# Substitutions in an antibody Fv against an Orientia TPR protein

The starting design is an antibody Fv modelled against the helices of TPR repeat-containing protein 08 from Orientia tsutsugamushi.

Target: MRLKELGQYQKAIEIFNTTILYKPDLAVAYYAKGISLCELWQHQKAIKHYGAAIQYNPNDADFYISKGISLYELGQHQEAIDLFRNWLR

Starting design: VH: QVQLVQSGAEVKKPGSSVKVSCKASGYIFTFSSLSWVRQAPGQGLEWMGRIQIYYGTTNYAQKFQGRVTITADKSTSTAYMELSSLRSEDTAVYYCARLPTADVLSDSDYYWGQGTTVTVSS VL: QSVLTQPPSASGTPGQRVTISCSGSSSNIGSSGVNWYQQLPGTAPKLLIYDNNKRPRGVPDRFSGSKSGTSASLAISGLQSEDEADYYCAAEDNLLLAIVFGGGIKLTVL

The two are predicted to dock like this:
Amino acid sequence: MRLKELGQYQKAIEIFNTTILYKPDLAVAYYAKGISLCELWQHQKAIKHYGAAIQYNPNDADFYISKGISLYELGQHQEAIDLFRNWLR
Amino acid sequence: QVQLVQSGAEVKKPGSSVKVSCKASGYIFTFSSLSWVRQAPGQGLEWMGRIQIYYGTTNYAQKFQGRVTITADKSTSTAYMELSSLRSEDTAVYYCARLPTADVLSDSDYYWGQGTTVTVSS
Amino acid sequence: QSVLTQPPSASGTPGQRVTISCSGSSSNIGSSGVNWYQQLPGTAPKLLIYDNNKRPRGVPDRFSGSKSGTSASLAISGLQSEDEADYYCAAEDNLLLAIVFGGGIKLTVL
């Protein structure tokens, strides 16, 4: 069952890659890819895609929270806190 | 300072369940993952699973899949591990722990709880 | 059995350098950073080394880690009596989707 879930997250990432190819400014596609990468515990890669989601829609709180969480998981605690505080301004 | 404070020792009968708590302080509980690790008497460390608190997503070692449930209460900064269908082999000290991720980039406060002894006997 | 392999014991005398080994595979040590934990008798484990060779704040520089291929090593220079403990290597395994530990090595300081 766990290996099936792993394959589902990897297939989801492939779908989001295709979505991004056809809609390269769709913020939620980058966000969804970032979430799938987090489910695979790949926080450093997830941060890149959360950054792209923020670039295309800077007003969605979930993007900043998810980027902050991945920064925090990587041990970059102050950077995570600063990201969240800057957004609240 | 980071603290992980666990519930007290438990004595259980075979076939029952145990639920151990782990109250966290000194860091942002919801931004972190928390693991459960056990150690049988005279034995090594055995990772059981983890939860990413914000998402509520869990990852269990295959050995415990179907018997372990890891949950968290964000409002009390408390994580829980429940192990069902207990056997004598489940007699161990159970730890909650903030462990480094595979892709950790920098030093941070990684801590273990004090441990909770669970004894399974008839 | 443990997924990562460690010898069951090691010993040394004060002032000596001791090296503790850990052997894994391409799915764990070969692809993930290795962490080392020290467990003093009757206590919870404590993080000693992370990401192969990095020391957390407060860990003396006489503890060092290294990795080559699918094997990792912890070196303790200037051995002291308080270093008598169990030592565990750990890594994420990308096939098992789990953190895997070595079986632990008991270090005795003579």

Binder residues carry H: or L: for the heavy or light chain, and unprefixed residues belong to the target. Numbering runs sequentially along each chain. Nothing here is measured: all structures and effects on binding are computed predictions.

CDR-H1 lies against Ile69, Tyr72 and Glu73, while CDR-H2 covers Ile35, Trp41, Ile65 and Ile69. CDR-H3 follows the backbone around Leu74, and CDR-L3 reaches Arg2 and Leu6. Each round alters the baseline, the best design so far.

## Round 1: H:Met50 and H:Phe54

H:Arg50 rests on Trp41, and H:Tyr54 on Ile65 and Ile69. What happens with methionine in place of H:Arg50 and phenylalanine in place of H:Tyr54?

Prediction: The pair is predicted to be very harmful, and the baseline stays. No reliable pose emerges, leaving it unclear whether the lost charge or the lost hydroxyl matters.

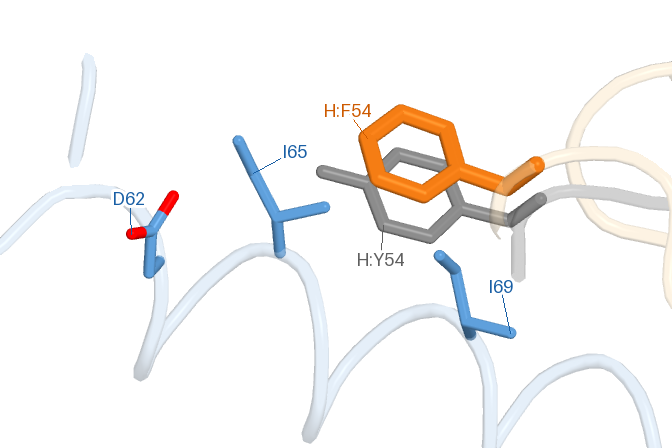
Phenylalanine (orange) in place of H:Tyr54 (gray), with target residues Asp62, Ile65 and Ile69 (blue). In every panel, a dashed line is a polar contact in that particular model; the description keeps to bonds found in a majority of the models.

## Round 2: H:Ala108 and L:Met97

H:Ser108 grazes Gly75 and His77, while L:Leu97 touches Leu6 and hydrogen-bonds through its backbone to Arg2. What follows from alanine in place of H:Ser108 and methionine in place of L:Leu97?

Prediction: Together they are predicted to be helpful, and both are kept. H:Ala108 settles against Gly75 and His77, and L:Met97 shifts to Met1 and Leu40. Closer packing at either site may explain the gain.

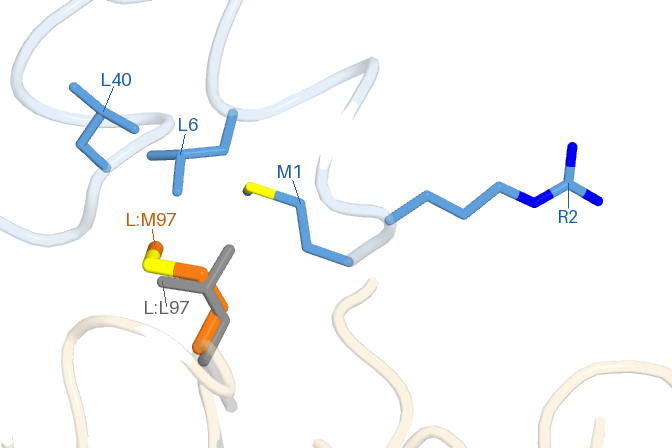
Methionine in place of L:Leu97, with target Met1, Arg2, Leu6 and Leu40.

## Round 3: H:Met33 and H:His101

H:Ser33 hydrogen-bonds to Glu73 through both backbone and side chain, and H:Thr101 meets His43 and Glu73. How does the design fare with methionine in place of H:Ser33 and histidine in place of H:Thr101?

Prediction: A harmful effect is predicted, so neither is kept. H:His101 retains the same partners, but H:Met33 merely leans on Glu73. The lost hydrogen bonds are the likely cost.

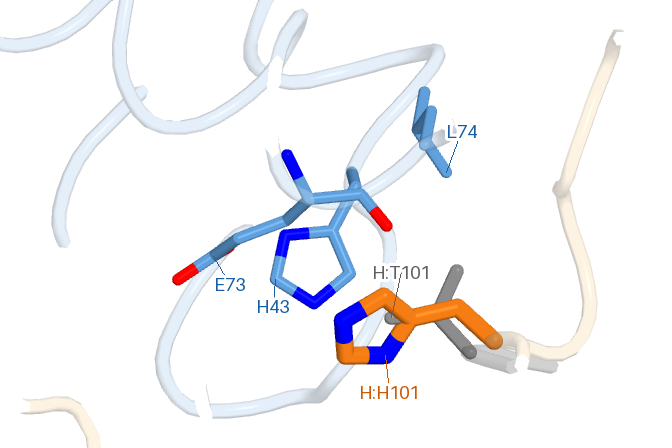
Histidine in place of H:Thr101, with target His43, Glu73 and Leu74.

## Round 4: H:Glu103 and H:Met110

H:Asp103 hydrogen-bonds to the backbone of His43 and Gln44 and touches Leu74; H:Tyr110 skims Glu73, Leu74 and Gly75. What about glutamate in place of H:Asp103 and methionine in place of H:Tyr110?

Prediction: This variant is predicted to be severely harmful and is dropped. It has no dependable pose to interpret, although a longer acid or a missing ring might unsettle CDR-H3.

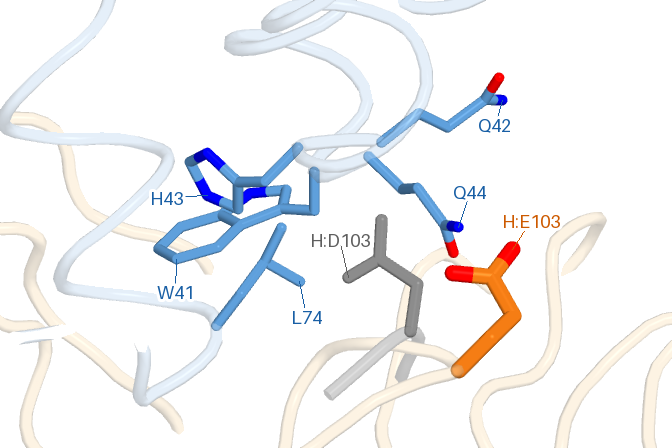
Glutamate in place of H:Asp103, with target His43, Gln44 and Leu74.

## Round 5: H:Tyr105, H:Leu108 and L:His94

H:Leu105 contacts Gln44, Leu74 and Gln76, H:Ala108 sits against Gly75 and His77, and L:Asn94 brushes Leu6. What comes of tyrosine in place of H:Leu105, leucine in place of H:Ala108 and histidine in place of L:Asn94?

Prediction: The baseline stands, as the set is predicted to be very harmful. The binder's placement becomes uncertain. All three side chains grow, so crowding is a possible cause.

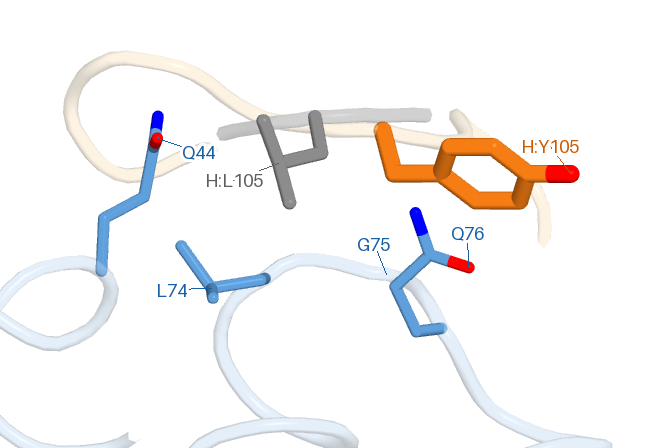
Tyrosine in place of H:Leu105, overlaid on the earlier pose, with target Gln44, Leu74 and Gln76.

## Round 6: H:Ser57, H:Ser105 and L:Lys92

H:Thr57 grazes Glu39, and L:Glu92 grazes Trp41. H:Leu105 lies against Gln44, Leu74 and Gln76, sharing a backbone hydrogen bond with Leu74. What results from serine in place of both H:Thr57 and H:Leu105, with lysine in place of L:Glu92?

Prediction: The trio is predicted to be helpful and enters the baseline. H:Ser105 keeps the backbone bond and hydrogen-bonds to Gln76, while H:Ser57 stays marginal. L:Lys92 lies along Trp41 and bonds to the backbone of Leu40 and Trp41. These new bonds plausibly contribute, since lysine can donate to backbone carbonyls and glutamate cannot.

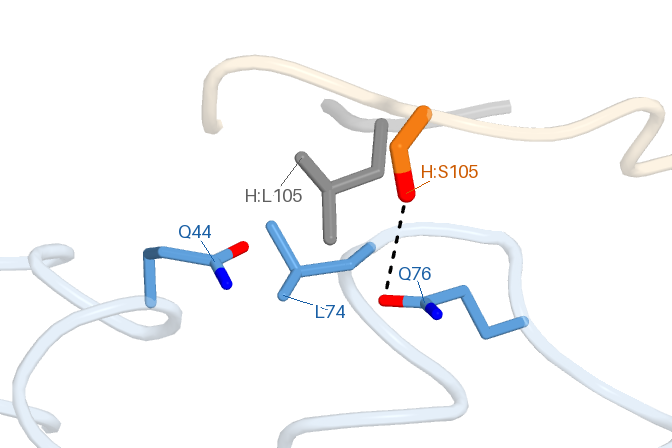
Serine in place of H:Leu105, with target Gln44, Leu74 and Gln76.

## Round 7: L:Ile97 and L:Leu99

L:Met97 now spans Met1, Leu6, Leu40 and Trp41, and L:Ile99 touches Trp41. What is the effect of isoleucine in place of L:Met97 and leucine in place of L:Ile99?

Prediction: They are predicted to be harmless, with no clear gain, so the baseline stays. L:Ile97 retains Leu6 and Trp41, and L:Leu99 retains Trp41, though L:Lys92 loses its bond to Leu40. This patch seems to tolerate similar hydrophobic side chains.

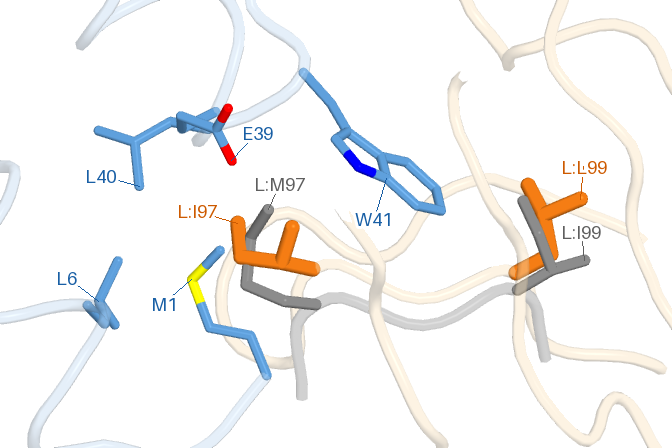
Isoleucine in place of L:Met97 and leucine in place of L:Ile99, with target Met1, Leu6, Leu40 and Trp41.

## Round 8: H:Met27 and H:Tyr104

H:Tyr27 skims Tyr72, and H:Val104 rests on Leu74. What happens with methionine in place of H:Tyr27 and tyrosine in place of H:Val104?

Prediction: The effect is predicted to be roughly neutral, and neither is adopted. Each new side chain only brushes its predecessor's partner. H:Arg98 gains a bond to the Tyr72 backbone while H:Ser105 loses its bond to Leu74, changes that may cancel.

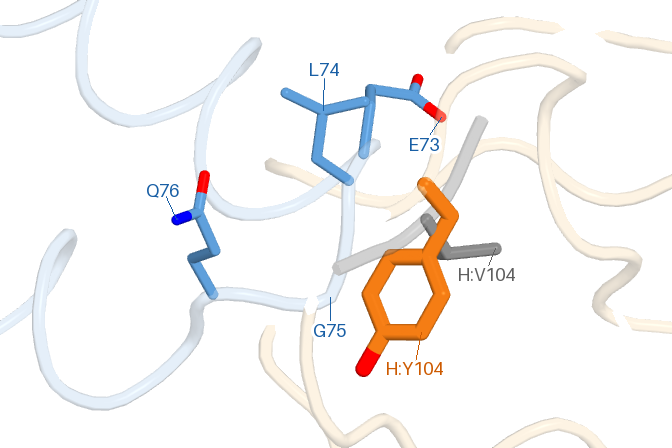
Tyrosine in place of H:Val104, with target Glu73, Leu74 and Gly75.

## Round 9: H:Trp31 and L:Phe92

H:Phe31 covers Ile69 and Tyr72, while L:Lys92 lies on Trp41 and bonds to the backbone of Leu40 and Trp41. How do tryptophan in place of H:Phe31 and phenylalanine in place of L:Lys92 fare?

Prediction: They are predicted to be harmful and are set aside. H:Trp31 additionally reaches Ala80 and Ile81, but L:Phe92 touches Trp41 without hydrogen bonding. The added packing may fail to repay the lost bonds.

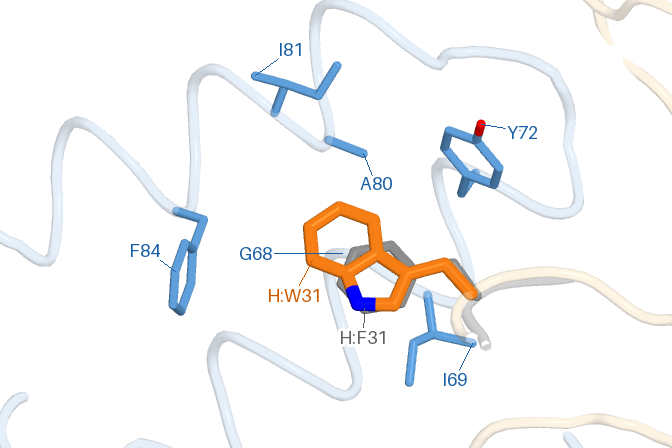
Tryptophan in place of H:Phe31, with target Ile69, Tyr72, Ala80 and Ile81.

## Round 10: H:Met32 and L:Ile95

H:Ser32 sits against Tyr72, and L:Leu95 grazes Leu3 and Leu6. What about methionine in place of H:Ser32 and isoleucine in place of L:Leu95?

Prediction: The baseline holds, because this pair is predicted to be harmful. H:Met32 still meets Tyr72 and L:Ile95 brushes Leu6, but backbone bonds from H:Ile28 to Tyr72 and from H:Ser105 to Leu74 disappear. The bulkier methionine may displace the loops.

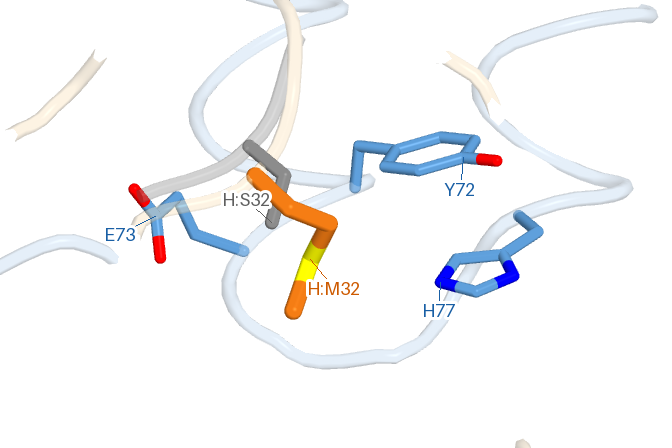
Methionine in place of H:Ser32, with target Tyr72, Glu73 and His77.

## Round 11: H:Asp33 and H:Pro55

H:Ser33 hydrogen-bonds to Glu73, while H:Tyr55 lies against Ile35 and Ile69 and bonds to Ser66. What follows from aspartate in place of H:Ser33 and proline in place of H:Tyr55?

Prediction: A strongly harmful effect is predicted, and both are discarded. No credible pose remains. Aspartate could repel Glu73, and proline removes the ring and hydroxyl while possibly distorting CDR-H2.

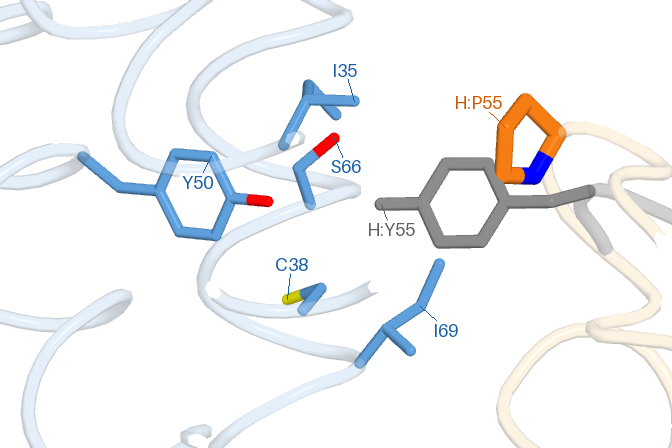
Proline in place of H:Tyr55, with target Ile35, Ser66 and Ile69.

## Round 12: H:Leu54, H:Leu57 and H:Asn107

H:Tyr54 covers Ile65 and Ile69, H:Ser57 skims Glu39, and H:Asp107 skims Gly75. What comes of leucine in place of both H:Tyr54 and H:Ser57, with asparagine in place of H:Asp107?

Prediction: The set is predicted to be very harmful and is not kept. As in round 1, the pose is unreliable. Both variants remove H:Tyr54, which suggests that it matters, though neither isolates it.

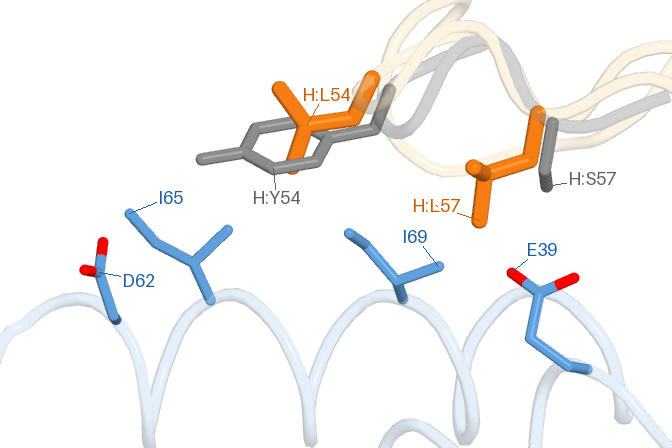
Leucine in place of both H:Tyr54 and H:Ser57, with target Glu39, Ile65 and Ile69.

## Round 13: H:Val101 and H:Phe110

H:Thr101 now rests on Trp41, and H:Tyr110 grazes Glu73, Leu74 and Gly75. What results from valine in place of H:Thr101 and phenylalanine in place of H:Tyr110?

Prediction: Both carry forward, as the pair is predicted to be helpful. H:Val101 stays on Trp41, and H:Phe110 makes no lasting target contact. H:Ala102 gains contact with Leu74, while L:Lys92 loses its bond to Leu40. Valine, shaped like threonine but nonpolar, may suit the tryptophan ring better.

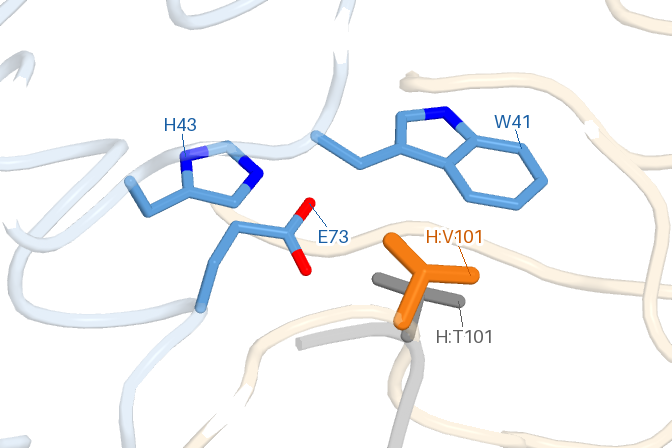
Valine in place of H:Thr101, with target Trp41, His43 and Glu73.

## Round 14: H:Ile31, H:Thr104 and L:Ser95

H:Phe31 contacts Ile69, Tyr72 and Phe84. H:Val104 brushes Glu73 and Leu74, as L:Leu95 does Leu3 and Leu6. What happens with isoleucine in place of H:Phe31, threonine in place of H:Val104 and serine in place of L:Leu95?

Prediction: The combination is predicted to be helpful and becomes the baseline. H:Ile31 keeps the same partners, L:Ser95 stays peripheral, and H:Thr104 hydrogen-bonds to the Leu74 backbone. H:Ser57 also bonds to Glu39. These polar gains may outweigh the Tyr72 contacts that H:Ile28 and H:Ser32 lose.

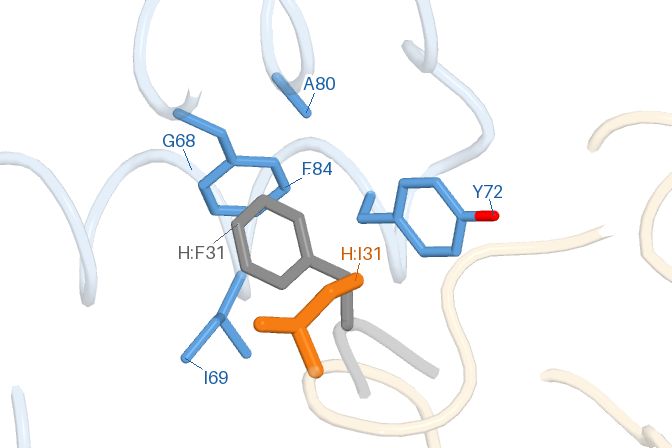
Isoleucine in place of H:Phe31, with target Ile69, Tyr72 and Phe84.

## Round 15: H:Leu31, H:Leu104 and L:Thr99

H:Ile31 meets Ile69, Tyr72 and Phe84, H:Thr104 bonds to the Leu74 backbone, and L:Ile99 skims Trp41. What about leucine in place of both H:Ile31 and H:Thr104, with threonine in place of L:Ile99?

Prediction: These substitutions are predicted to be severely harmful and are dropped. Without a trustworthy pose, contacts cannot explain the result, though the lost H:Thr104 hydroxyl or the altered shape of H:Leu31 could contribute.

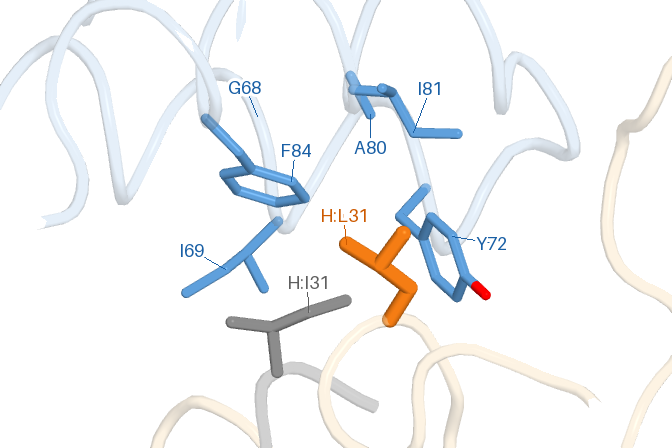
Leucine in place of H:Ile31, overlaid on the earlier pose, with target Ile69, Tyr72 and Phe84.

## The resulting design

The best design comes from round 14 and also carries the substitutions of rounds 2, 6 and 13. It is predicted to be far better than the start, with a confidently modelled interface.

Final design: VH: QVQLVQSGAEVKKPGSSVKVSCKASGYIFTISSLSWVRQAPGQGLEWMGRIQIYYGSTNYAQKFQGRVTITADKSTSTAYMELSSLRSEDTAVYYCARLPVADTSSDADFYWGQGTTVTVSS VL: QSVLTQPPSASGTPGQRVTISCSGSSSNIGSSGVNWYQQLPGTAPKLLIYDNNKRPRGVPDRFSGSKSGTSASLAISGLQSEDEADYYCAAKDNSLMAIVFGGGIKLTVL

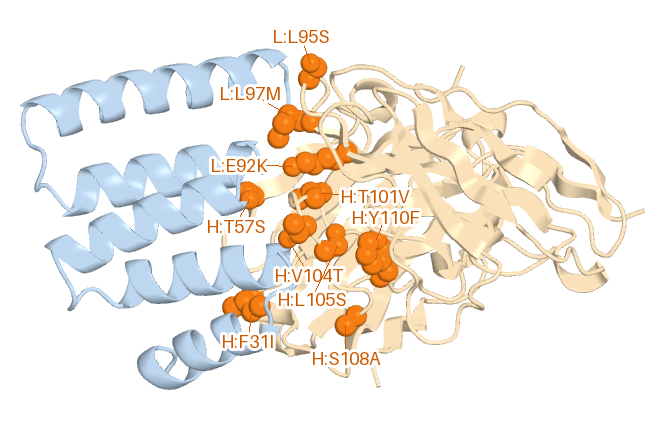
The final complex, with the target pale blue, the binder pale orange and side chains that differ from the start as orange spheres.

## What this target wants from a binder

Every round combines substitutions, so preferences at single positions are inferences. Around Ile69, the predictions favor hydrophobic cover from H:Ile31, H:Tyr54 and H:Tyr55. Around Trp41, they favor H:Arg50, a compact nonpolar H:Val101, a long hydrogen-bond donor such as L:Lys92, and hydrophobic L:Met97, for which isoleucine serves about as well.

Small side chains are favored at the polar sites: H:Ser33 bonds to Glu73, H:Ser57 to Glu39 and H:Thr104 to the Leu74 backbone. Nearby, H:Ser105 and H:Ala108 keep CDR-H3 slim.

The predictions disfavor combinations that remove the CDR-H2 tyrosines, put bulk or negative charge in place of H:Ser33, or enlarge H:Ser32, H:Asp103 or H:Ala108. They also give no support to trading the hydrogen bonding of L:Lys92 for more aromatic surface.